Client: The target is CoA-binding domain-containing protein.

Target sequence: MKTLVIGATTNKERYAYKAIHSLVDKSHQVVAIGVKPGMALDVIIETEKLPFKGIDTVTLYINPKVQQEYYEYIVSLHPRRVIFNPGTENPEFYSILEKNNIQYEVACTLVLLATNQY

Starting binder: SNETRRERRRRELREIIRALKKLLGEEKELYAKQAADVAAAGGRDEPDPDYPLSAISELRMNGLMIRYIRAALRRVRRQLAAV

Consultant: All structures and binding outcomes here are computed predictions, not measurements.

Client: The first trial takes the starting binder as the template. Does the variant with p.Tyr68Phe and p.Ile69Val lose affinity for the target?

Consultant: No, predicted affinity is preserved, and the template stays. In the binder's second helix, Phe68 rests against target Pro86 and Cys108 as tyrosine does, suggesting the hydroxyl is dispensable. Binder Val69, like isoleucine, only grazes target Val111.

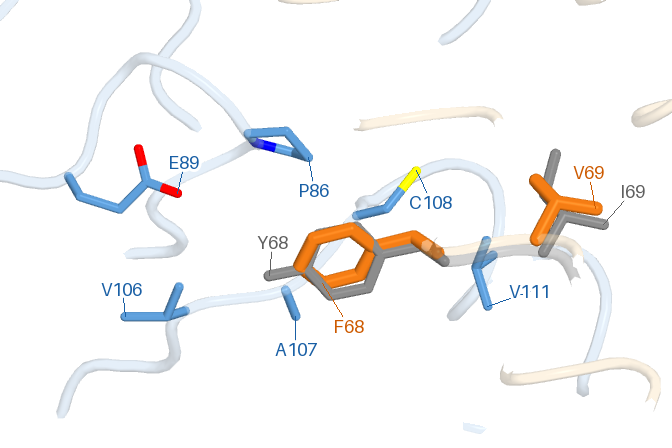
Replacements p.Tyr68Phe and p.Ile69Val near target Pro86, Cys108 and Val111, with old side chains gray, new ones orange and target residues blue. Each close-up shows one of several predicted models, with close polar atoms joined by dashes; the text goes by what most predictions agree on, which may be fewer bonds.

Client: How would you characterise the impact of p.Ile16Gln on the bound state?

Consultant: The modelled bound state is about as stable, so the template stays. Either side chain at this first-helix position lies against target Thr115, so that contact apparently tolerates a polar residue.

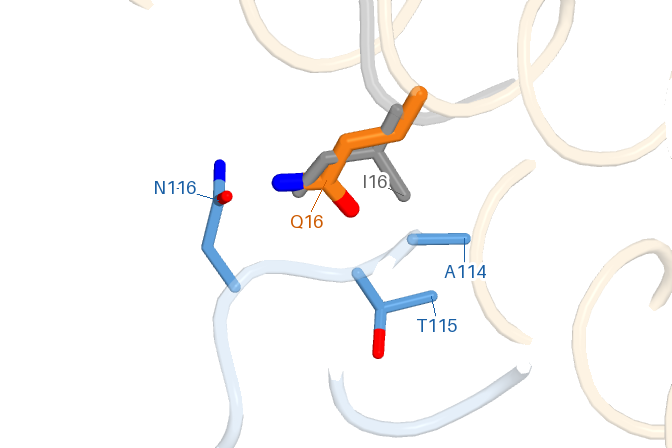
Replacement p.Ile16Gln beside target Ala114, Thr115 and Asn116.

Client: Can p.Leu23Phe be regarded as beneficial for engaging the target?

Consultant: No, it is predicted to be inconsequential and is not kept. In the binder's first helix, Leu23 meets target Leu110 and Val111, whereas the bulkier ring meets only Leu110. Binder Glu58 also loses its salt bridge to target Arg14, without evident cost.

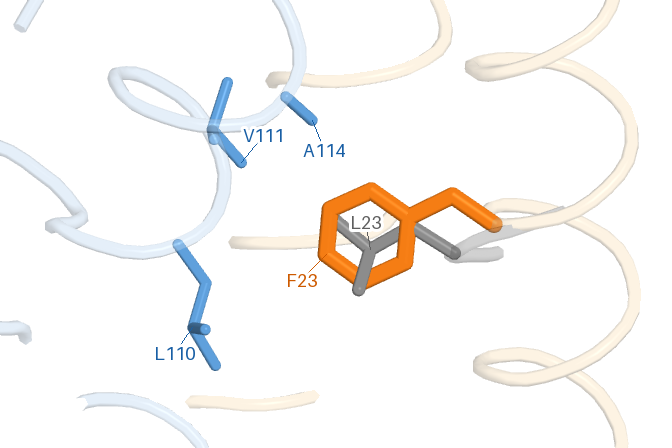
Replacement p.Leu23Phe beside target Leu110, Val111 and Ala114.

Client: So if I introduce p.Ile16Met, does binding go down?

Consultant: No, predicted binding holds steady, and the template stays. Flexible methionine takes over branched isoleucine's contact with target Thr115, although binder Met65 loses touch with target Leu110.

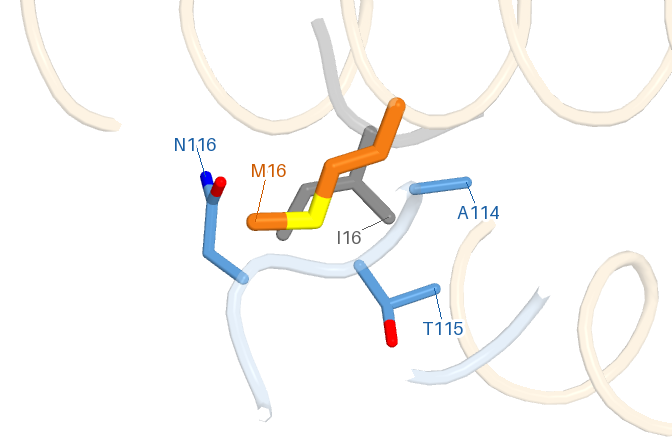
Replacement p.Ile16Met beside target Ala114, Thr115 and Asn116.

Client: Tell me whether the variant with p.Leu53Arg and p.Arg60Pro gains or loses affinity.

Consultant: Neither; computed affinity is essentially unchanged, and the pair is left behind. In the binder's loop, Leu53 brushes target Arg14, Tyr61 and Asn63, while arginine brushes only Asn63. In the second helix, proline gives up a faint contact with target Gly87, and binder Met61 leaves target Pro86. Proline usually strains a helix, but no penalty shows here.

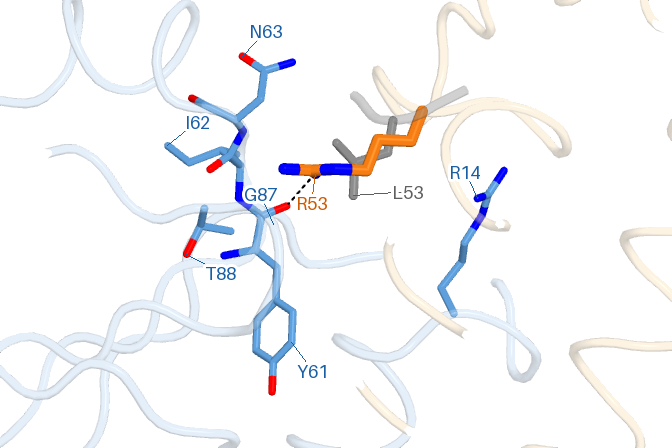
Replacement p.Leu53Arg near target Arg14, Tyr61 and Asn63.

Client: Does p.Asp37Arg together with p.Asn62Leu weaken binding?

Consultant: No, it greatly strengthens predicted binding, and this variant becomes the template. In the binder's first helix, Asp37 puts a negative charge near target Glu13. Arginine turns that likely repulsion into a salt bridge, despite lying near target Arg14. In the second helix, binder Asn62 touches and hydrogen-bonds to target Tyr15, whereas leucine finds no stable partner. Binder Glu26 and Leu30 also engage target Lys18. The charge reversal is a plausible cause, but this trial isolates neither replacement.

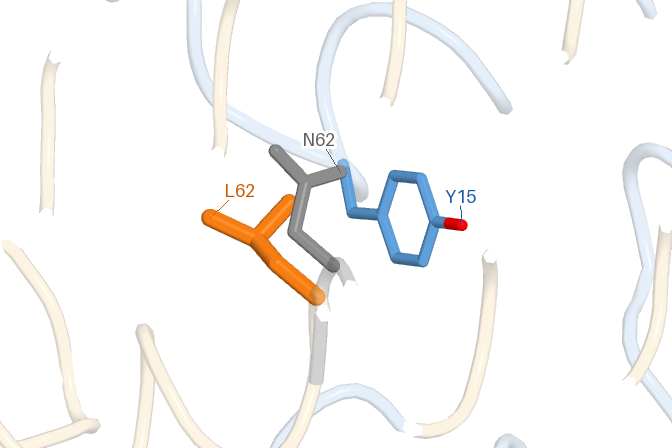
Replacement p.Asn62Leu beside target Tyr15.

Client: Does the variant with p.Ile16Thr and p.Pro52Ser lose affinity?

Consultant: Yes, a great deal of predicted affinity is lost, so the template stays. Binder Thr16 still meets target Thr115. In the binder's loop, Pro52 nestles against target Gly7 and Ile62, and serine trades that for a hydrogen bond to the backbone of target Tyr61. Since position 16 tolerates other residues, losing proline's packing and rigidity seems the likelier cause, though threonine may contribute.

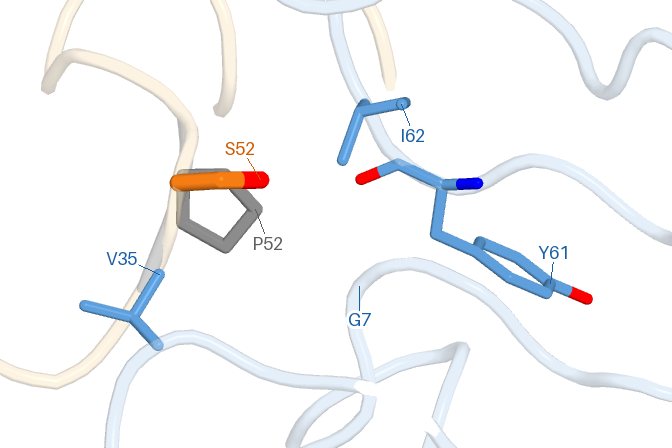
Replacement p.Pro52Ser among target Gly7, Val35, Tyr61 and Ile62.

Client: What impact does p.Leu23Glu have on the bound state?

Consultant: Its computed stability is about the same, and the template stays. Glutamate gives up leucine's hydrophobic contact with target Leu110, and the binder shifts. Its Ile16 and Leu20 leave target Thr115, while its Glu27 takes over from Glu26 in pairing with target Lys18. New contacts may compensate: binder Lys33 meets target Glu13, and binder Tyr51 hydrogen-bonds to the backbone of target Ala16.

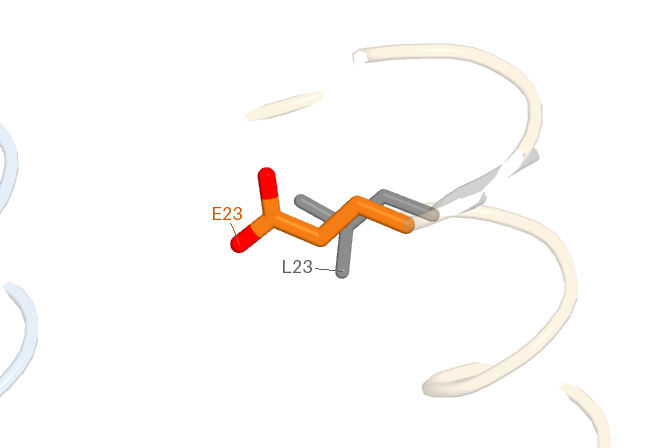
Replacement p.Leu23Glu, with the old binder overlaid on the new pose and no target residue close enough to draw.

Client: Are p.Glu27Phe and p.Glu58Asp together beneficial for engagement?

Consultant: No, they are inconsequential in the prediction, and neither is kept. In the binder's first helix, Glu27 only skims target Tyr15, Lys18 and Leu110, while phenylalanine settles against Tyr15 and Leu110. In the second helix, the shorter aspartate keeps the salt bridge to target Arg14 but loses the packing. Gain and loss may cancel.

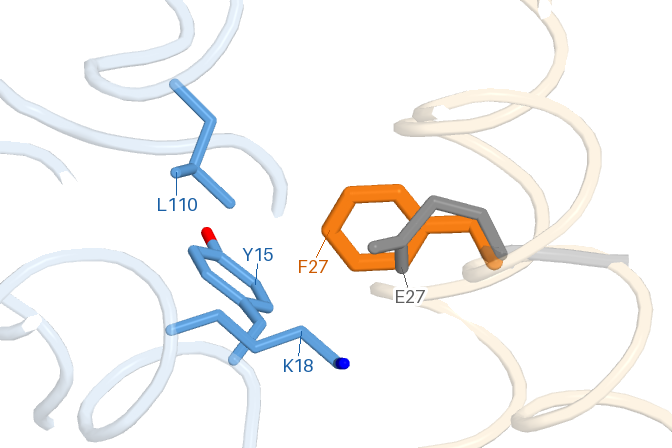
Replacement p.Glu27Phe near target Tyr15, Lys18 and Leu110.

Client: If I introduce p.Asp50Ser and p.Met65Ala, does binding go down?

Consultant: Yes, predicted binding drops, so the template stays. In the binder's loop, neutral Ser50 still touches target Lys36 but cannot form aspartate's salt bridge. In the second helix, binder Met65 reaches target Tyr15, Pro86 and Cys108, while alanine reaches only Tyr15. This trial cannot separate the two losses.

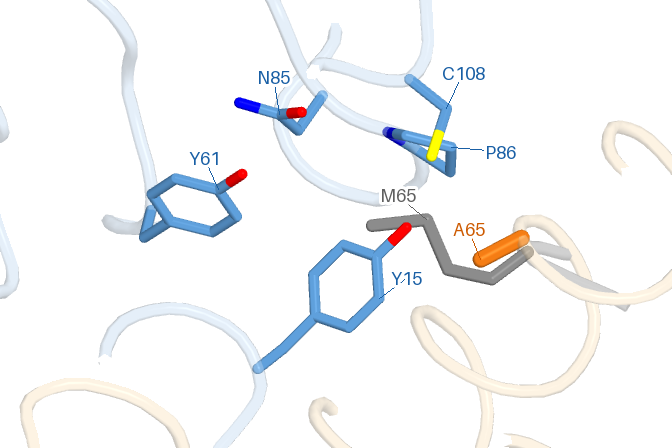
Replacement p.Met65Ala near target Tyr15, Pro86 and Cys108.

Client: Tell me whether affinity rises or falls with p.Ile16Arg and p.Gln34Arg.

Consultant: Predicted affinity falls sharply, and both first-helix replacements are dropped. Binder Arg16 keeps target Thr115 and adds Gln117, while binder Arg34 swaps a glancing contact with target Arg14 for a salt bridge to Glu13. Target Lys18 loses binder Glu26 and Leu30 but gains Glu27. These contacts do not explain so large a fall.

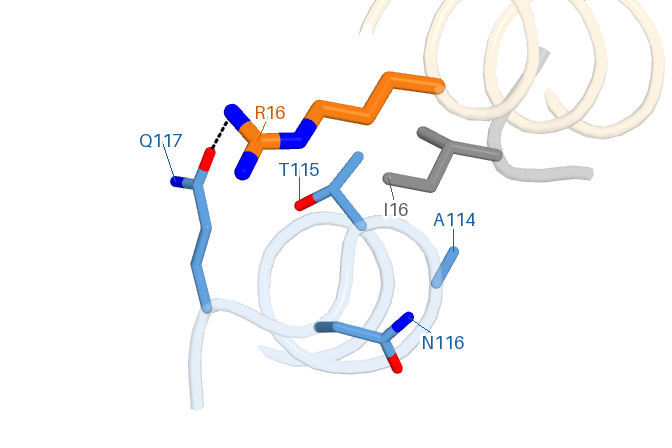
Replacement p.Ile16Arg near target Thr115 and Gln117.

Client: Do p.Glu27Met and p.Ser57Glu weaken binding?

Consultant: No, they strengthen predicted binding, and both enter the template. Binder Met27 lies against target Lys18 and Leu110, which glutamate only skims. In the second helix, binder Ser57 has no lasting contact, whereas the longer glutamate hydrogen-bonds to target Asn63. Binder Glu26 loses its salt bridge to target Lys18. The added nonpolar packing, the hydrogen bond or both could explain the gain.

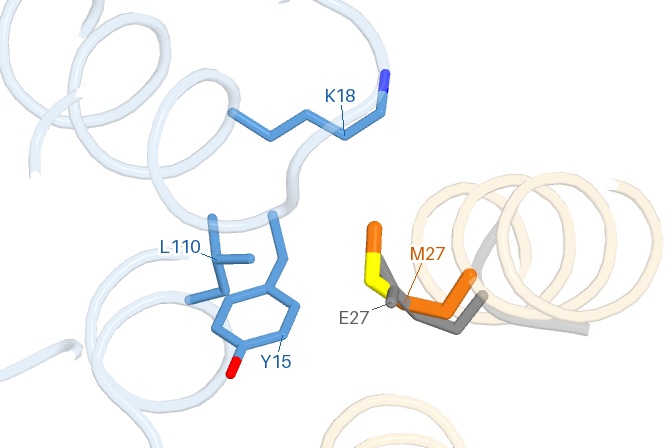
Replacement p.Glu27Met near target Tyr15, Lys18 and Leu110.

Client: Does the variant with p.Glu26Asp and p.Arg60Leu lose affinity?

Consultant: No, expected affinity is preserved, and the template stays. Binder Glu26, in the first helix, and Arg60 only graze target Lys18 and Gly87, respectively. Neither new residue holds a contact, but there seems little to lose.

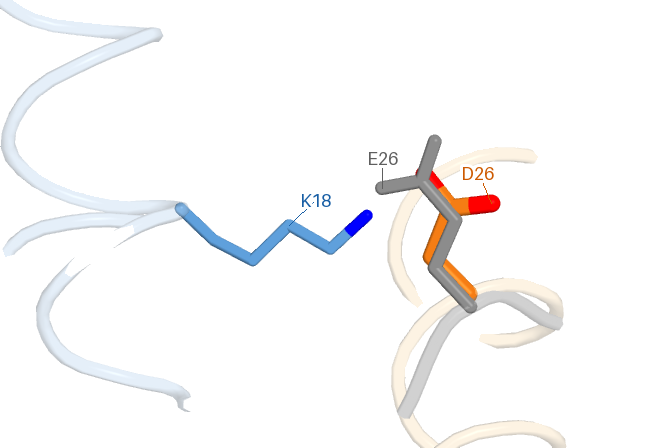
Replacement p.Glu26Asp near target Lys18.

Client: How would you characterise the bound state with p.Ile16Gln and p.Gln34Ser?

Consultant: Its modelled stability is essentially unaltered, so neither is kept. Binder Gln16 retains the contact with target Thr115 and adds a hydrogen bond to its backbone, while binder Ser34 loses a faint contact with target Arg14. A new hydrogen bond may gain little when it replaces one to water.

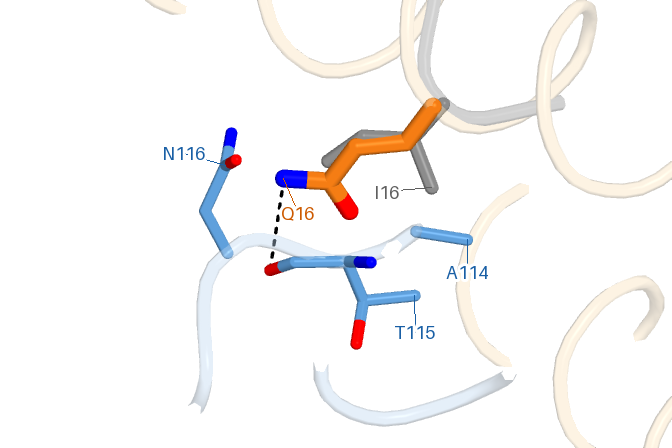
Replacement p.Ile16Gln near target Ala114, Thr115 and Asn116.

Client: Can p.Glu26Arg be regarded as beneficial?

Consultant: No, it is predicted to be detrimental, and the template stays. Where glutamate lightly touches target Lys18, arginine brings a second positive charge, and binder Met27 loses its contact with that lysine. Repulsion is the likely reason, consistent with aspartate being tolerated here.

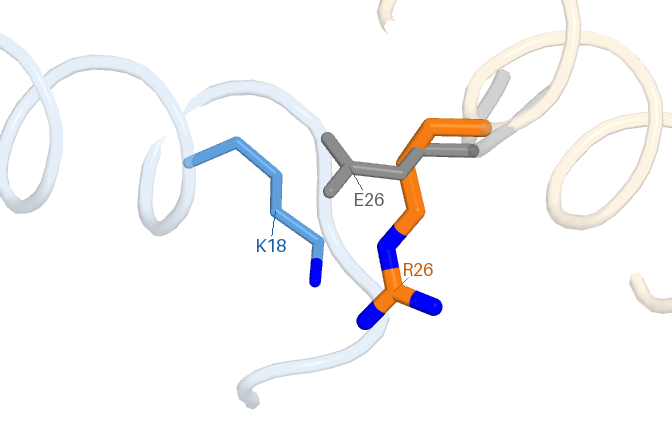
Replacement p.Glu26Arg near target Lys18.

Client: So if I introduce p.Met65Ala alone, does binding go down?

Consultant: No, predicted binding goes up, and this becomes the template. Alanine keeps methionine's contact with target Tyr15 and gives up Pro86. Binder Glu26 regains its salt bridge to target Lys18, and binder Met27 reaches target Tyr15, although some other contacts lapse. A small, helix-favoring residue may let the binder settle differently. This casts suspicion on p.Asp50Ser in the earlier pair, though the templates differ.

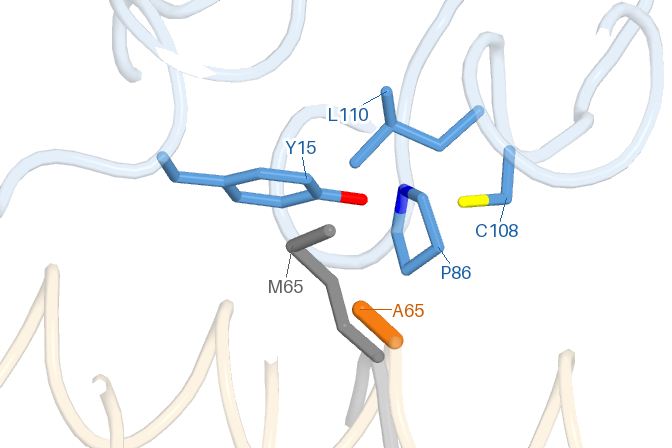
Replacement p.Met65Ala near target Tyr15, Pro86, Cys108 and Leu110.

Client: Tell me whether the p.Leu64Ile variant gains or loses affinity.

Consultant: It loses predicted affinity, so leucine stays. Both second-helix side chains touch target Pro86, so the direct contact does not explain it. Amid some gains elsewhere, binder Glu26 loses target Lys18 and binder Pro52 loses target Val35. Branching nearer the backbone may alter how the helix sits.

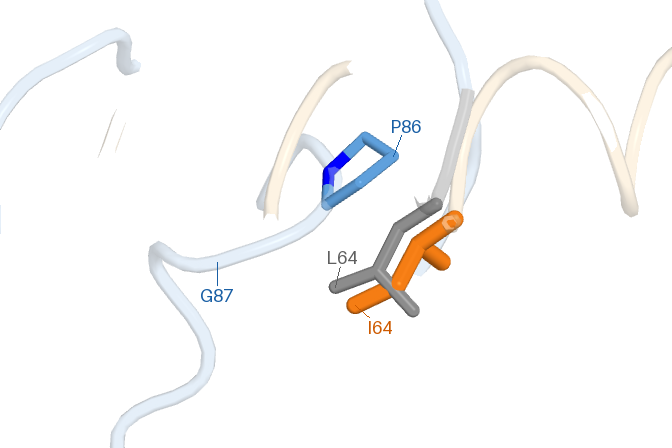
Replacement p.Leu64Ile beside target Pro86 and Gly87.

Client: Do p.Glu57Gln and p.Ile69Thr weaken binding?

Consultant: Yes, in the prediction they do, and neither is kept. Binder Gln57 preserves the hydrogen bond to target Asn63 but loses the packing against it. Binder Ile69 rests on target Val111 in this template, while the smaller, more polar threonine hardly reaches it. The salt bridge from binder Glu26 to target Lys18 also goes. Either replacement could be responsible.

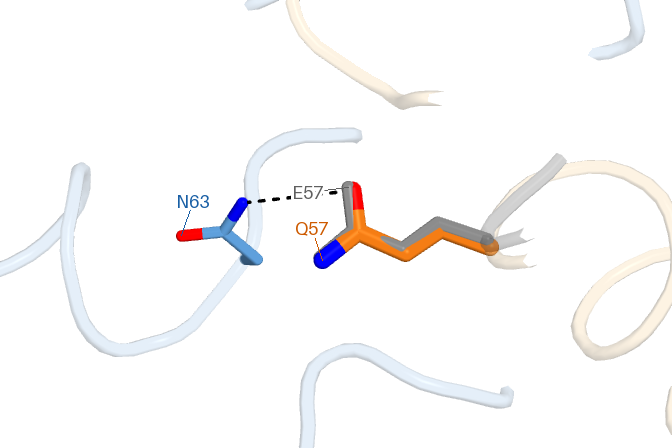
Replacement p.Glu57Gln beside target Asn63.

Client: Which design ranks best overall?

Consultant: The one carrying p.Glu27Met, p.Asp37Arg, p.Ser57Glu, p.Asn62Leu and p.Met65Ala. It is predicted to bind far better than the start, with a confidently modelled interface.

Its sequence: SNETRRERRRRELREIIRALKKLLGEMKELYAKQAARVAAAGGRDEPDPDYPLSAIEELRMLGLAIRYIRAALRRVRRQLAAV

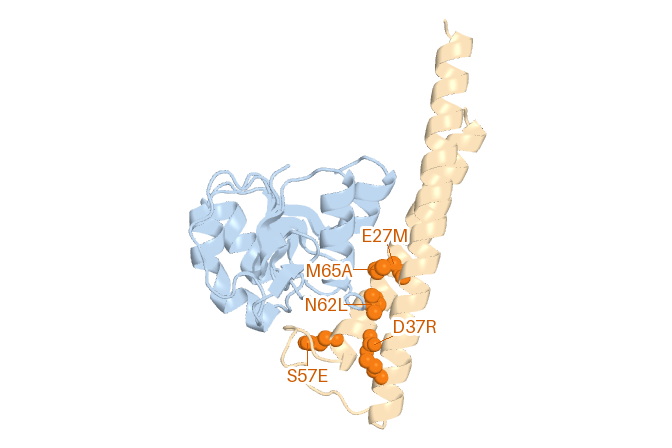
The whole final complex, with the target pale blue, the binder pale orange and side chains that differ from the start as orange spheres.

Client: What does this target want from a binder?

Consultant: The predictions favor complementary charges: binder Lys33 and Arg37 facing target Glu13, and binder Glu26, Asp48 and Asp50 facing target Lys18, Arg14 and Lys36, respectively. They also favor surrounding target Tyr15 with nonpolar side chains, here binder Met27, Met61, Leu62 and a small Ala65.

In the binder's loop, the favored design has aromatic Tyr51 against target Thr9, Arg14 and Ala16, and rigid Pro52 against target Gly7, Val35 and Ile62. Its second helix offers polar Glu57 to target Asn63, Leu64 and an aromatic residue 68 to target Pro86, and hydrophobic Ile69 to target Val111. Binder positions 23, 53 and 60 appear tolerant, and position 16 accepts glutamine or methionine.

The predictions argue against arginine at binder position 26 and isoleucine at 64. With less certainty about which member is responsible, they also disfavor Thr16 with Ser52, Arg16 with Arg34, Ser50 with Ala65, and Gln57 with Thr69 in the binder. Extra contacts alone do not ensure better predicted binding.